Fitting a nanobody to the bacterial nucleoid-associated protein A2Y70_08835

How does a binder grip a surface that offers so few hydrophobic side chains? This site on the bacterial nucleoid-associated protein A2Y70_08835 combines a loop of three glycines, strands bearing serines, and helices rich in acidic residues. Covering these polar groups strips away their water, a cost that the interface has to repay.

Target sequence: MKNVMDLQKMMKAAKEMQDRLQQELAALRVEGSSGGGMVSLVLDGHKALQSIRIEPEVADKNEVEMLQDLIVAAFNDAAAKVDEALAQKLGGLGGGLKIPGLF

Starting nanobody sequence: DVQLVESGGGLVQAGGSLRLSCAASGFTIGDSRMYWGRQAPGKGREWVSDIQRGSGITYYASSVKGRFTISRDNAKNTLYLQMNNLKPEDTALYYCVKEVKDEEGRYENVWGQGTQVTVSS

Computed backbone of the complex, before any changes:
């Protein structure tokens, strides 16, 4: 069918776009924090944790529940910033193509 | 020209309640991570509560969890802190805080002037 070759070109372009986006995601670094900076951490574009810093004040055995809450808060802060950064990058990379699974 | 104006502080007896307001201008309150901090006389600044941008998920310092509730009203562009069962140790200047991104991409904080809360025994 003559549409098969057009589909193959579209699928190749889509794969190249996806590969570029995956590279951009892996290179992205976004810092999140909580508790006025007592916990900070860095996520990449896949929201994979890259590093975490915890102030000794909150790393006390008597403050474990607060530390847990602060880690969750810092992660969610960074995750929201990743979403924002991805939206900006997709605006620069997207062109006219719609790629399933990017959202 | 981000501006944060706190109000609602005052003198209250222990066990009482107050509701703090933070009127925001120069940005949309739901699009930013915002939090309340406080500073008691002669002490450093202490984090009190966060509210996440978008989702509105909330977090609290252990000293206030179960007694304080952070919220926002996007139509009024205002952040709130409902404080119940107040204790003398809650006496502090309370600040509304917004995270901003500077021209170089670094995150920093903008603080309001604060509103005084004084809890008598």
């Amino acid at each position: 069918m003559k549409n098969v070759m057009d589909l193959q070109k579209m699928m190749k372009a889509a794969k190249e776009m996806q590969d570029r986006l995956q590279q951009e995601l892996a290179a992205l670094r976004v810092e999140g924090s909580s508790g006025g900076g007592m916990v900070s951490l860095v996520l990449d574009g896949h929201k994979a944790l890259q590093s975490i810093r915890i102030e000794p004040e909150v790393a006390d055995k008597n403050e474990v529940e607060m530390l847990q809450d602060l880690i969750v808060a810092a992660f969610n802060d960074a995750a929201a910033k990743v979403d924002e950064a991805l939206a900006q990058k997709l605006g620069g990379l997207g062109g006219g193509l719609k790629i399933p699974g990017l959202f | 020209d981000v501006q944060l104006v706190e109000s609602g502080g005052g003198l209250v007896q222990a066990g009482g309640s107050l509701r703090l307001s933070c009127a925001a201008s120069g940005f949309t309150i739901g699009d930013s991570r915002m939090y309340w901090g406080r500073q008691a006389p002669g002490k450093g600044r202490e984090w009190v509560s966060d509210i996440q941008r978008g989702s509105g998920i909330t977090y609290y310092a252990s000293s206030v969890k179960g007694r304080f509730t952070i919220s926002r009203d996007n139509a009024k562009n205002t952040l709130y802190l409902q404080m119940n069962n107040l204790k003398p140790e809650d006496t502090a200047l309370y600040y509304c805080v917004k995270e901003v991104k500077d021209e170089e991409g670094r995150y920093e904080n903008v603080w309001g002037q604060g509103t005084q809360v004084t809890v008598s025994s």

All structures and effects described here come from computation, and none has been measured in an experiment. Residues are numbered sequentially along each chain, not by an antibody scheme. Each mutant is made from, and compared with, the baseline, meaning the best design so far.

1. What does E108K, a charge reversal in the binder's CDR3 loop, do? Result: Predicted binding is about the same, and the starting design remains the baseline. Neither the glutamate nor the lysine makes a lasting contact with the target, which probably explains why the sign of the charge matters so little here.

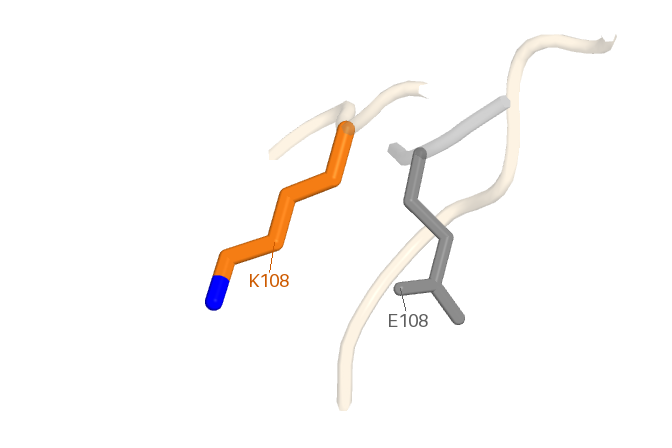
E108K is shown with the old side chain in gray and the new in orange; target residues, blue in these close-ups, are too distant to appear here. Dashes in these pictures mark polar contacts in a single prediction; only those that persist from model to model count as bonds in the text.

2. What follows from R33K, which exchanges one positive side chain for another in CDR1? Result: Predicted binding is stronger, and K33 enters the baseline. The arginine only grazes target S33, S34, G35 and D77. The lysine forms hydrogen bonds to both the side chain and the backbone of target S33, along with a salt bridge to D77. Its compact ammonium group seems to fit among these partners better than arginine's broad guanidinium.

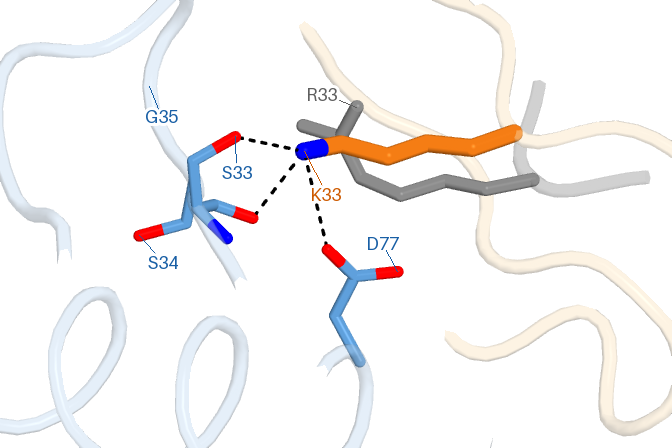
R33K is shown with target S33, S34, G35 and D77.

3. How does the binder respond to Y107Q, an aromatic ring exchanged for an amide in CDR3? Result: The predicted effect is negative, so Y107 stays. The tyrosine rests against target K81, whereas the glutamine meets target G37 in a shifted pose. Binder Y35 gains contact with target G35, and binder R45 forms a salt bridge with target E57, but binder Q52, Y59 and S62 each give up an interaction. With so much moving, no single cause stands out.

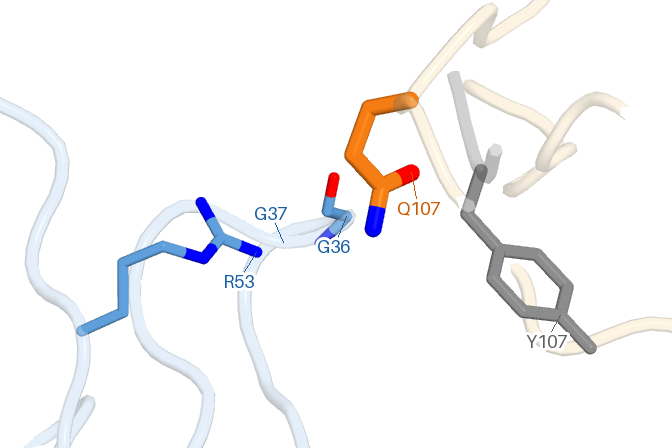
Y107Q is shown near target G36, G37 and R53, with the old binder laid onto the new pose.

4. What about Y107F, which keeps the ring and removes its hydroxyl? Result: Predicted binding is essentially unchanged, and the baseline stands. The pose shifts, and the ring leaves target K81 to lie against S33, G36, G37 and S40. Binder Y35 and E46 gain contacts, while others disappear, including the salt bridge from binder R53 to target E84. The gains and losses appear to balance.

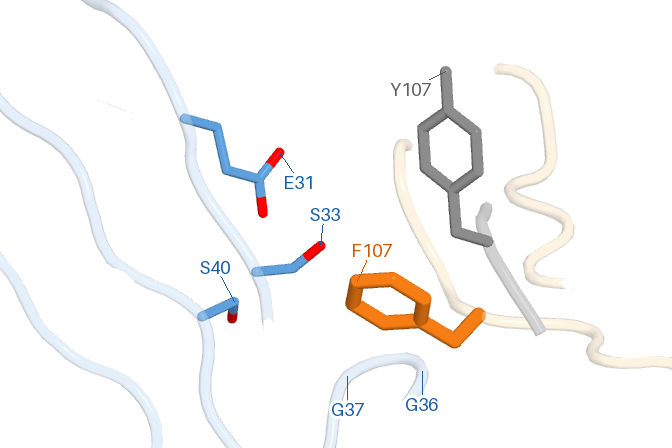
Y107F is shown with target E31, S33, G36, G37 and S40, with the old binder laid onto the new pose.

5. And Y107S, which offers a hydroxyl without the ring? Result: This replacement is expected to reduce affinity and is dropped. The tyrosine lies against target K81, but the serine mutant cannot be placed reliably on the target. Set beside the phenylalanine mutant, this suggests that the ring matters more than the hydroxyl.

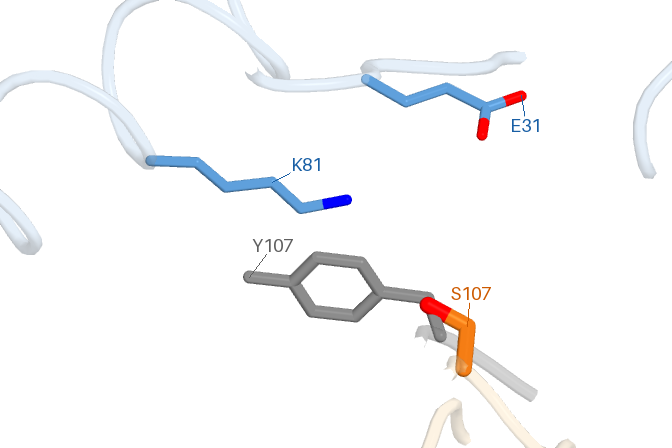
Y107S is laid onto the earlier design's pose, beside target E31 and K81.

6. What happens when R53P in CDR2 is combined with E108K in CDR3? Result: The pair is expected to enhance affinity, and both replacements join the baseline. Binder R53 touches target K81 and forms a salt bridge with E84, while the proline has no lasting contact, and neither residue at binder position 108 has one. The pose shifts, bringing binder Y35 onto target G35 and binder E46 onto target M66, at the cost of contacts made by binder Q52, Y59 and S62. Proline may favor this arrangement by restricting the loop, since E108K alone is neutral on the starting design, but R53P is not tested by itself.

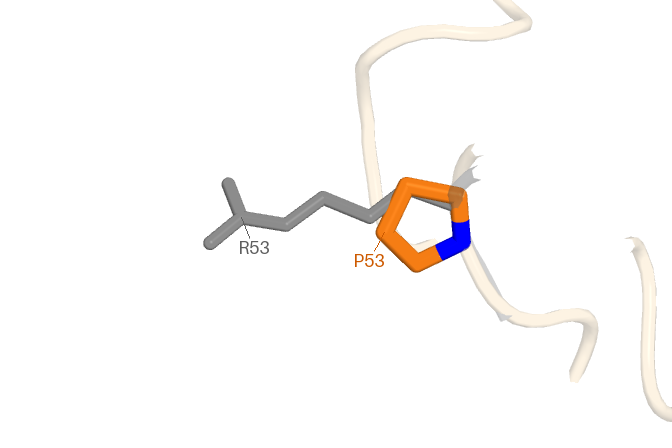
R53P is shown with the old binder laid onto the new pose and no target residue near enough to draw.

7. What does proline do in CDR3, as Y107P? Result: Predicted binding is weaker, and the baseline keeps its tyrosine. In the current pose, Y107 lies across target G36 and G37. Proline reaches only G37, and binder S62 also loses touch with target E65. Glycines leave the backbone exposed, and a flat aromatic ring plausibly covers it better than proline's small, puckered one.

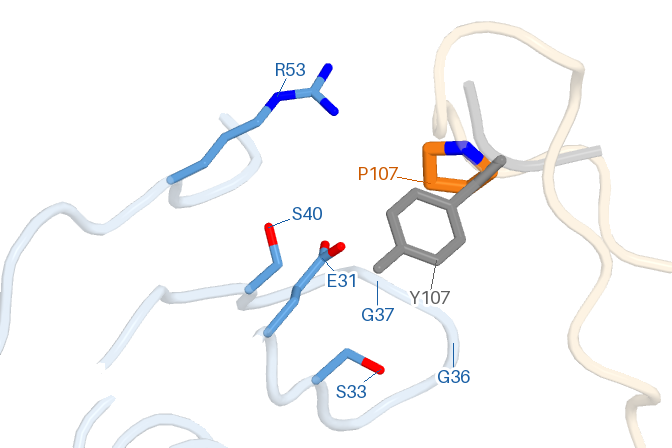
Y107P is shown with target E31, S33, G36, G37, S40 and R53.

8. How does Y107Q fare on this baseline? Result: Its predicted effect is again negative, and it is not kept. Where the tyrosine sits against target G36 and G37, the glutamine merely brushes those glycines and the target's R53. A flexible polar chain appears to be a poor substitute for a broad, rigid face.

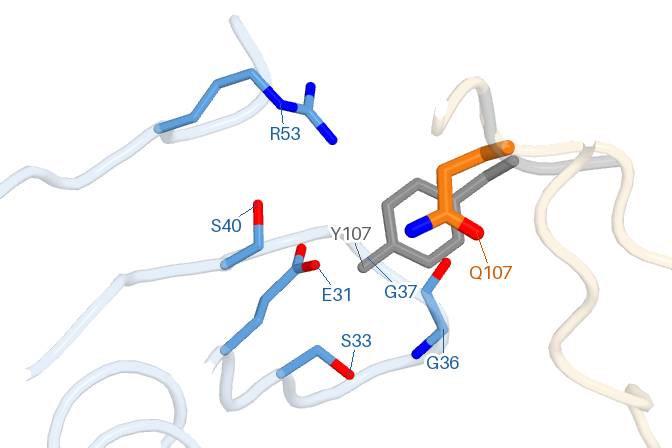
Y107Q is shown among target residues including G36, G37 and R53.

9. How does Y107F fare on the same baseline? Result: Expected affinity hardly moves, so Y107 is retained. The phenylalanine preserves the packing against target G36 and G37 and also touches S33 and S40. This supports the inference that the ring supplies most of what the position contributes.

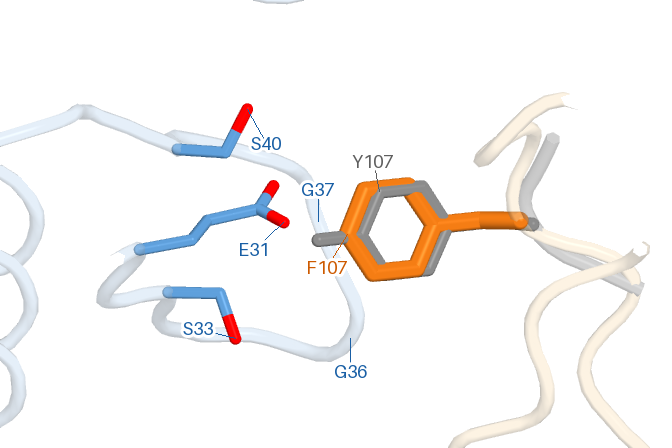
Y107F is shown with target E31, S33, G36, G37 and S40.

10. What comes of pairing Y107Q with N109D, both in CDR3? Result: Predicted binding is far weaker, and neither replacement is carried forward. In the baseline, Y107 covers target G36 and G37, while binder N109 hydrogen-bonds to the backbone of G36. The mutant has no dependable pose. Aspartate cannot donate a hydrogen bond as asparagine can, which may compound the loss of the ring, although the effect of N109D alone is unknown.

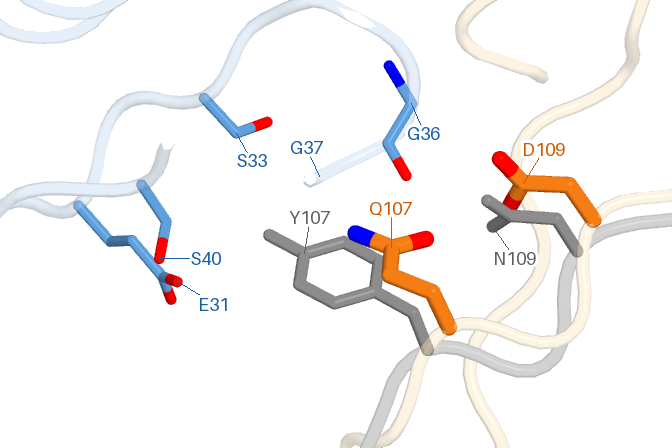
The Y107Q, N109D mutant is shown with target E31, S33, G36, G37 and S40.

11. What does removing a hydroxyl do in CDR2, with Y59F? Result: The replacement is expected to reduce affinity, so Y59 stays. Both rings lie against target A73, N76 and D77, but only tyrosine hydrogen-bonds to the backbone of N76 and D77. Elsewhere, binder Q52 and N109 gain contacts and S62 loses one. The missing hydroxyl bonds are the likeliest cause, showing how two tyrosines in one interface can do different jobs.

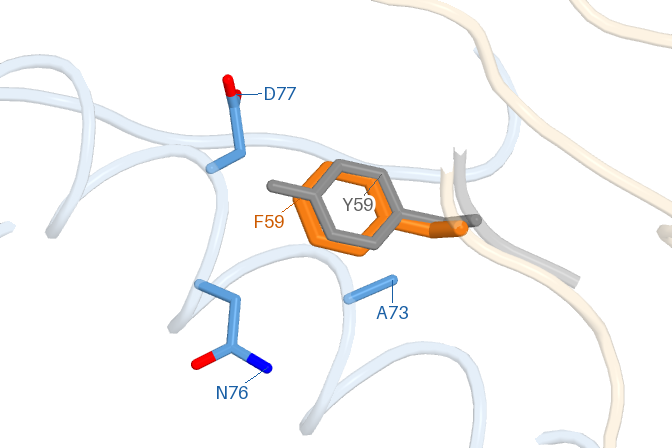
Y59F is shown with target A73, N76 and D77.

12. What if E99I puts a branched hydrophobic residue in place of an acid in CDR3? Result: The predicted effect is strongly negative, and E99 is kept. The glutamate hydrogen-bonds to target S33 and rests against G36, whereas the mutant's placement is uncertain. Isoleucine has no side-chain atom that can accept that bond, so it may leave the serine hydroxyl without a partner.

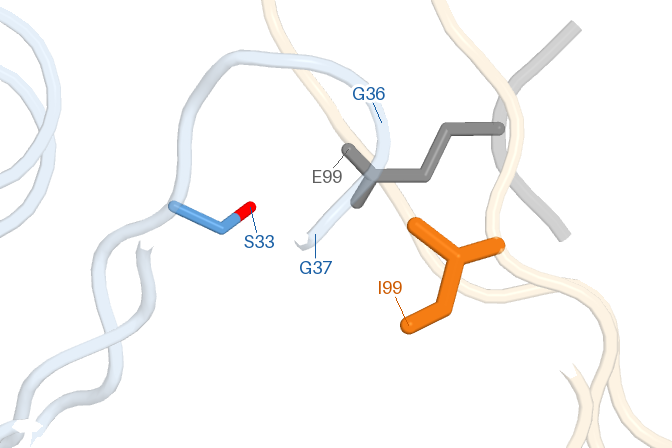
E99I is shown with target S33, G36 and G37.

13. How do Y59F in CDR2 and Y107W in CDR3 behave together? Result: Predicted binding is weaker, and both tyrosines remain. The binder adopts a different pose. F59 lies against target D69, L70 and A73, without the backbone bonds to N76 and D77, and W107 sits on target K81 instead of the glycines. Because Y59F is already unfavorable alone, this mutant says little about tryptophan itself.

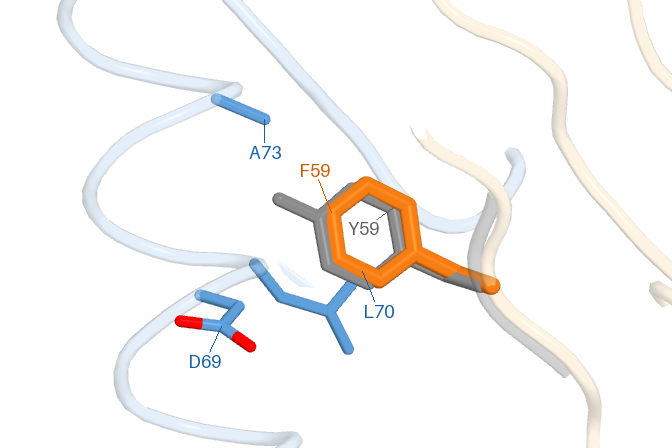
Y59F is shown with target D69, L70 and A73, with the old binder laid onto the new pose.

14. What does the charge reversal E99K do in CDR3? Result: It is expected to reduce affinity sharply, and the baseline stands. No trustworthy pose emerges to show what replaces the glutamate's contacts with target S33 and G36. Lysine might seem suited to an acidic target, but like isoleucine it lacks a side-chain hydrogen-bond acceptor. The local partner appears to count for more than the site's overall charge.

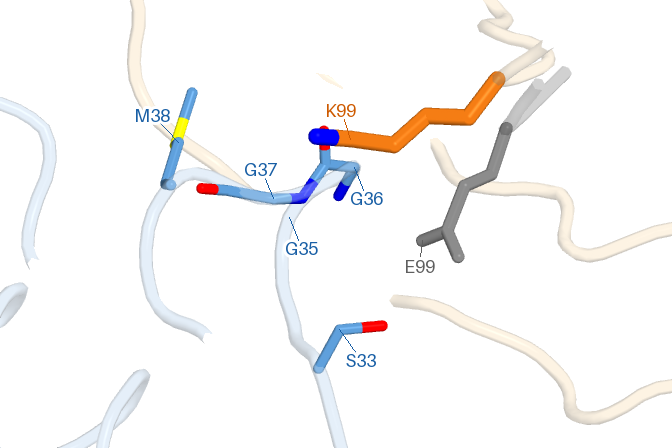
E99K is laid onto the earlier design's pose, beside target S33, G35, G36, G37 and M38.

15. What happens with D50R in CDR2 and E99L in CDR3? Result: Predicted binding is much weaker, and the pair is set aside. In the baseline, D50 touches target S34 and hydrogen-bonds to the backbone of G35, while E99 holds target S33 and G36. The mutant docks differently: R50 meets target M38 and M66 and forms a salt bridge with E63, and L99 lies against target D69, L70 and A73. These contacts apparently cannot make up for the original hold on the loop, though the loss cannot be divided between the replacements.

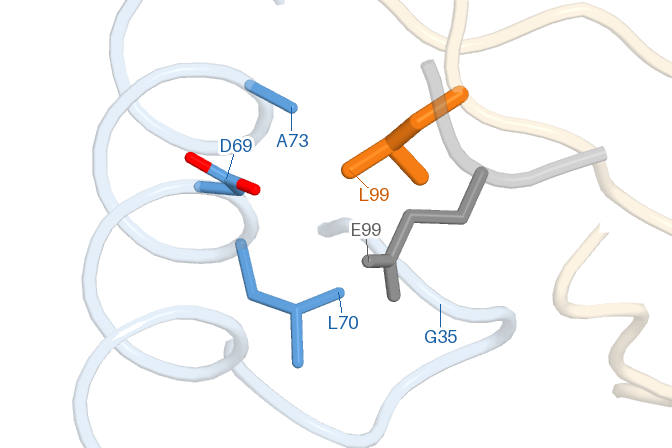
E99L is shown with target G35, D69, L70 and A73, with the old binder laid onto the new pose.

16. What about D50L, a nonpolar side chain of similar shape in CDR2? Result: The predicted effect is large and negative, so D50 stays. The aspartate's contacts with target S34 and G35 give way to a complex that cannot be modelled with confidence. Leucine's side chain cannot hydrogen-bond to the glycine backbone, which suggests that shape alone is insufficient here.

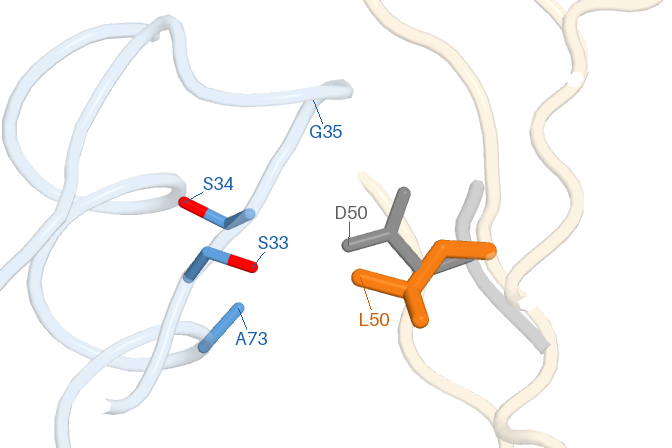
D50L is laid onto the earlier design's pose, beside target S33, S34, G35 and A73.

17. And D50K, which is polar, longer and oppositely charged? Result: Expected affinity falls steeply, and the baseline is unchanged. This mutant also lacks a reliable pose. Arginine, leucine and lysine are all larger than aspartate, and none can accept a hydrogen bond through its side chain, so a short acceptor probably suits the backbone of target G35.

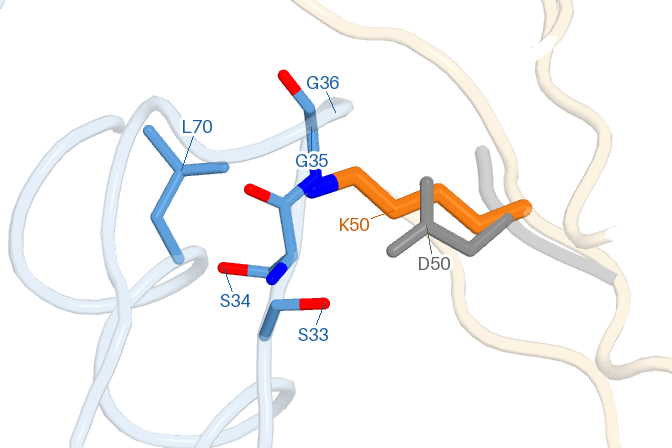
D50K is laid onto the earlier design's pose, beside target S33, S34, G35, G36 and L70.

18. What does Q52T, a shorter polar residue in CDR2, do? Result: The predicted effect is positive, and T52 joins the baseline. Both glutamine and threonine make only glancing contact with target D77, so the contacts do not explain the gain. The branched threonine might steady the loop, but that is conjecture.

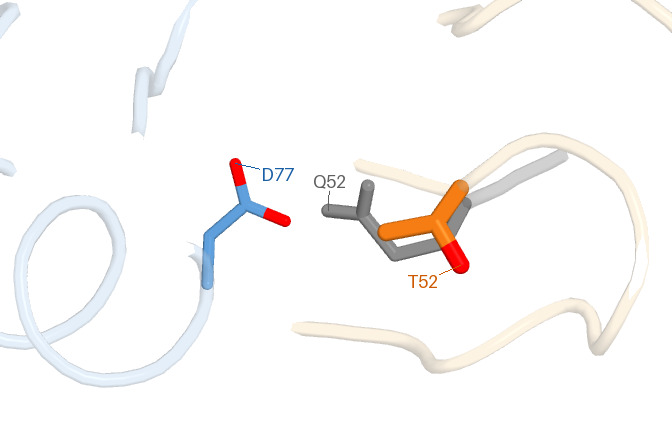
Q52T is shown with target D77.

The best design overall carries R33K, Q52T, R53P and E108K. Its predicted binding is far stronger than that of the starting nanobody, and its interface is modelled with confidence.

Final sequence: DVQLVESGGGLVQAGGSLRLSCAASGFTIGDSKMYWGRQAPGKGREWVSDITPGSGITYYASSVKGRFTISRDNAKNTLYLQMNNLKPEDTALYYCVKEVKDEEGRYKNVWGQGTQVTVSS

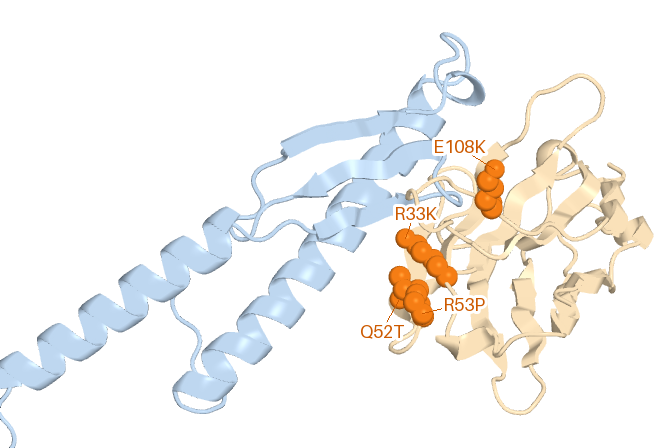
The whole final complex is shown with the target in pale blue, the binder in pale orange and the side chains that differ from the start as orange spheres.

The predictions favor a binder that surrounds the target's glycine loop with hydrogen-bond partners and flat rings. Binder D50 and N109 bond to the backbone of target G35 and G36, respectively, and binder E99 bonds to target S33. Binder Y35 and Y107 cover the glycines, with phenylalanine serving about equally well at 107. A lysine at binder position 33 links target S33 to D77.

Along the helical surface, the models favor tyrosine at binder position 59, hydroxyl included, against target A73, N76 and D77. Framework residues also take part, though they are not varied here: W47 spans target G35, M38, D69, L70 and A73, E46 meets target M66, and S62 bonds to target D69. On the strand side, binder K101 pairs with target E31. Threonine at binder position 52, and P53 together with K108, are favored despite making little or no direct contact.

The predictions argue against hydrophobic or positive side chains at binder positions 50 and 99, against losing the ring at 107, especially alongside N109D, and against removing the hydroxyl at 59. Although the site is acidic, the models favor choosing each charge for the groups immediately beside it.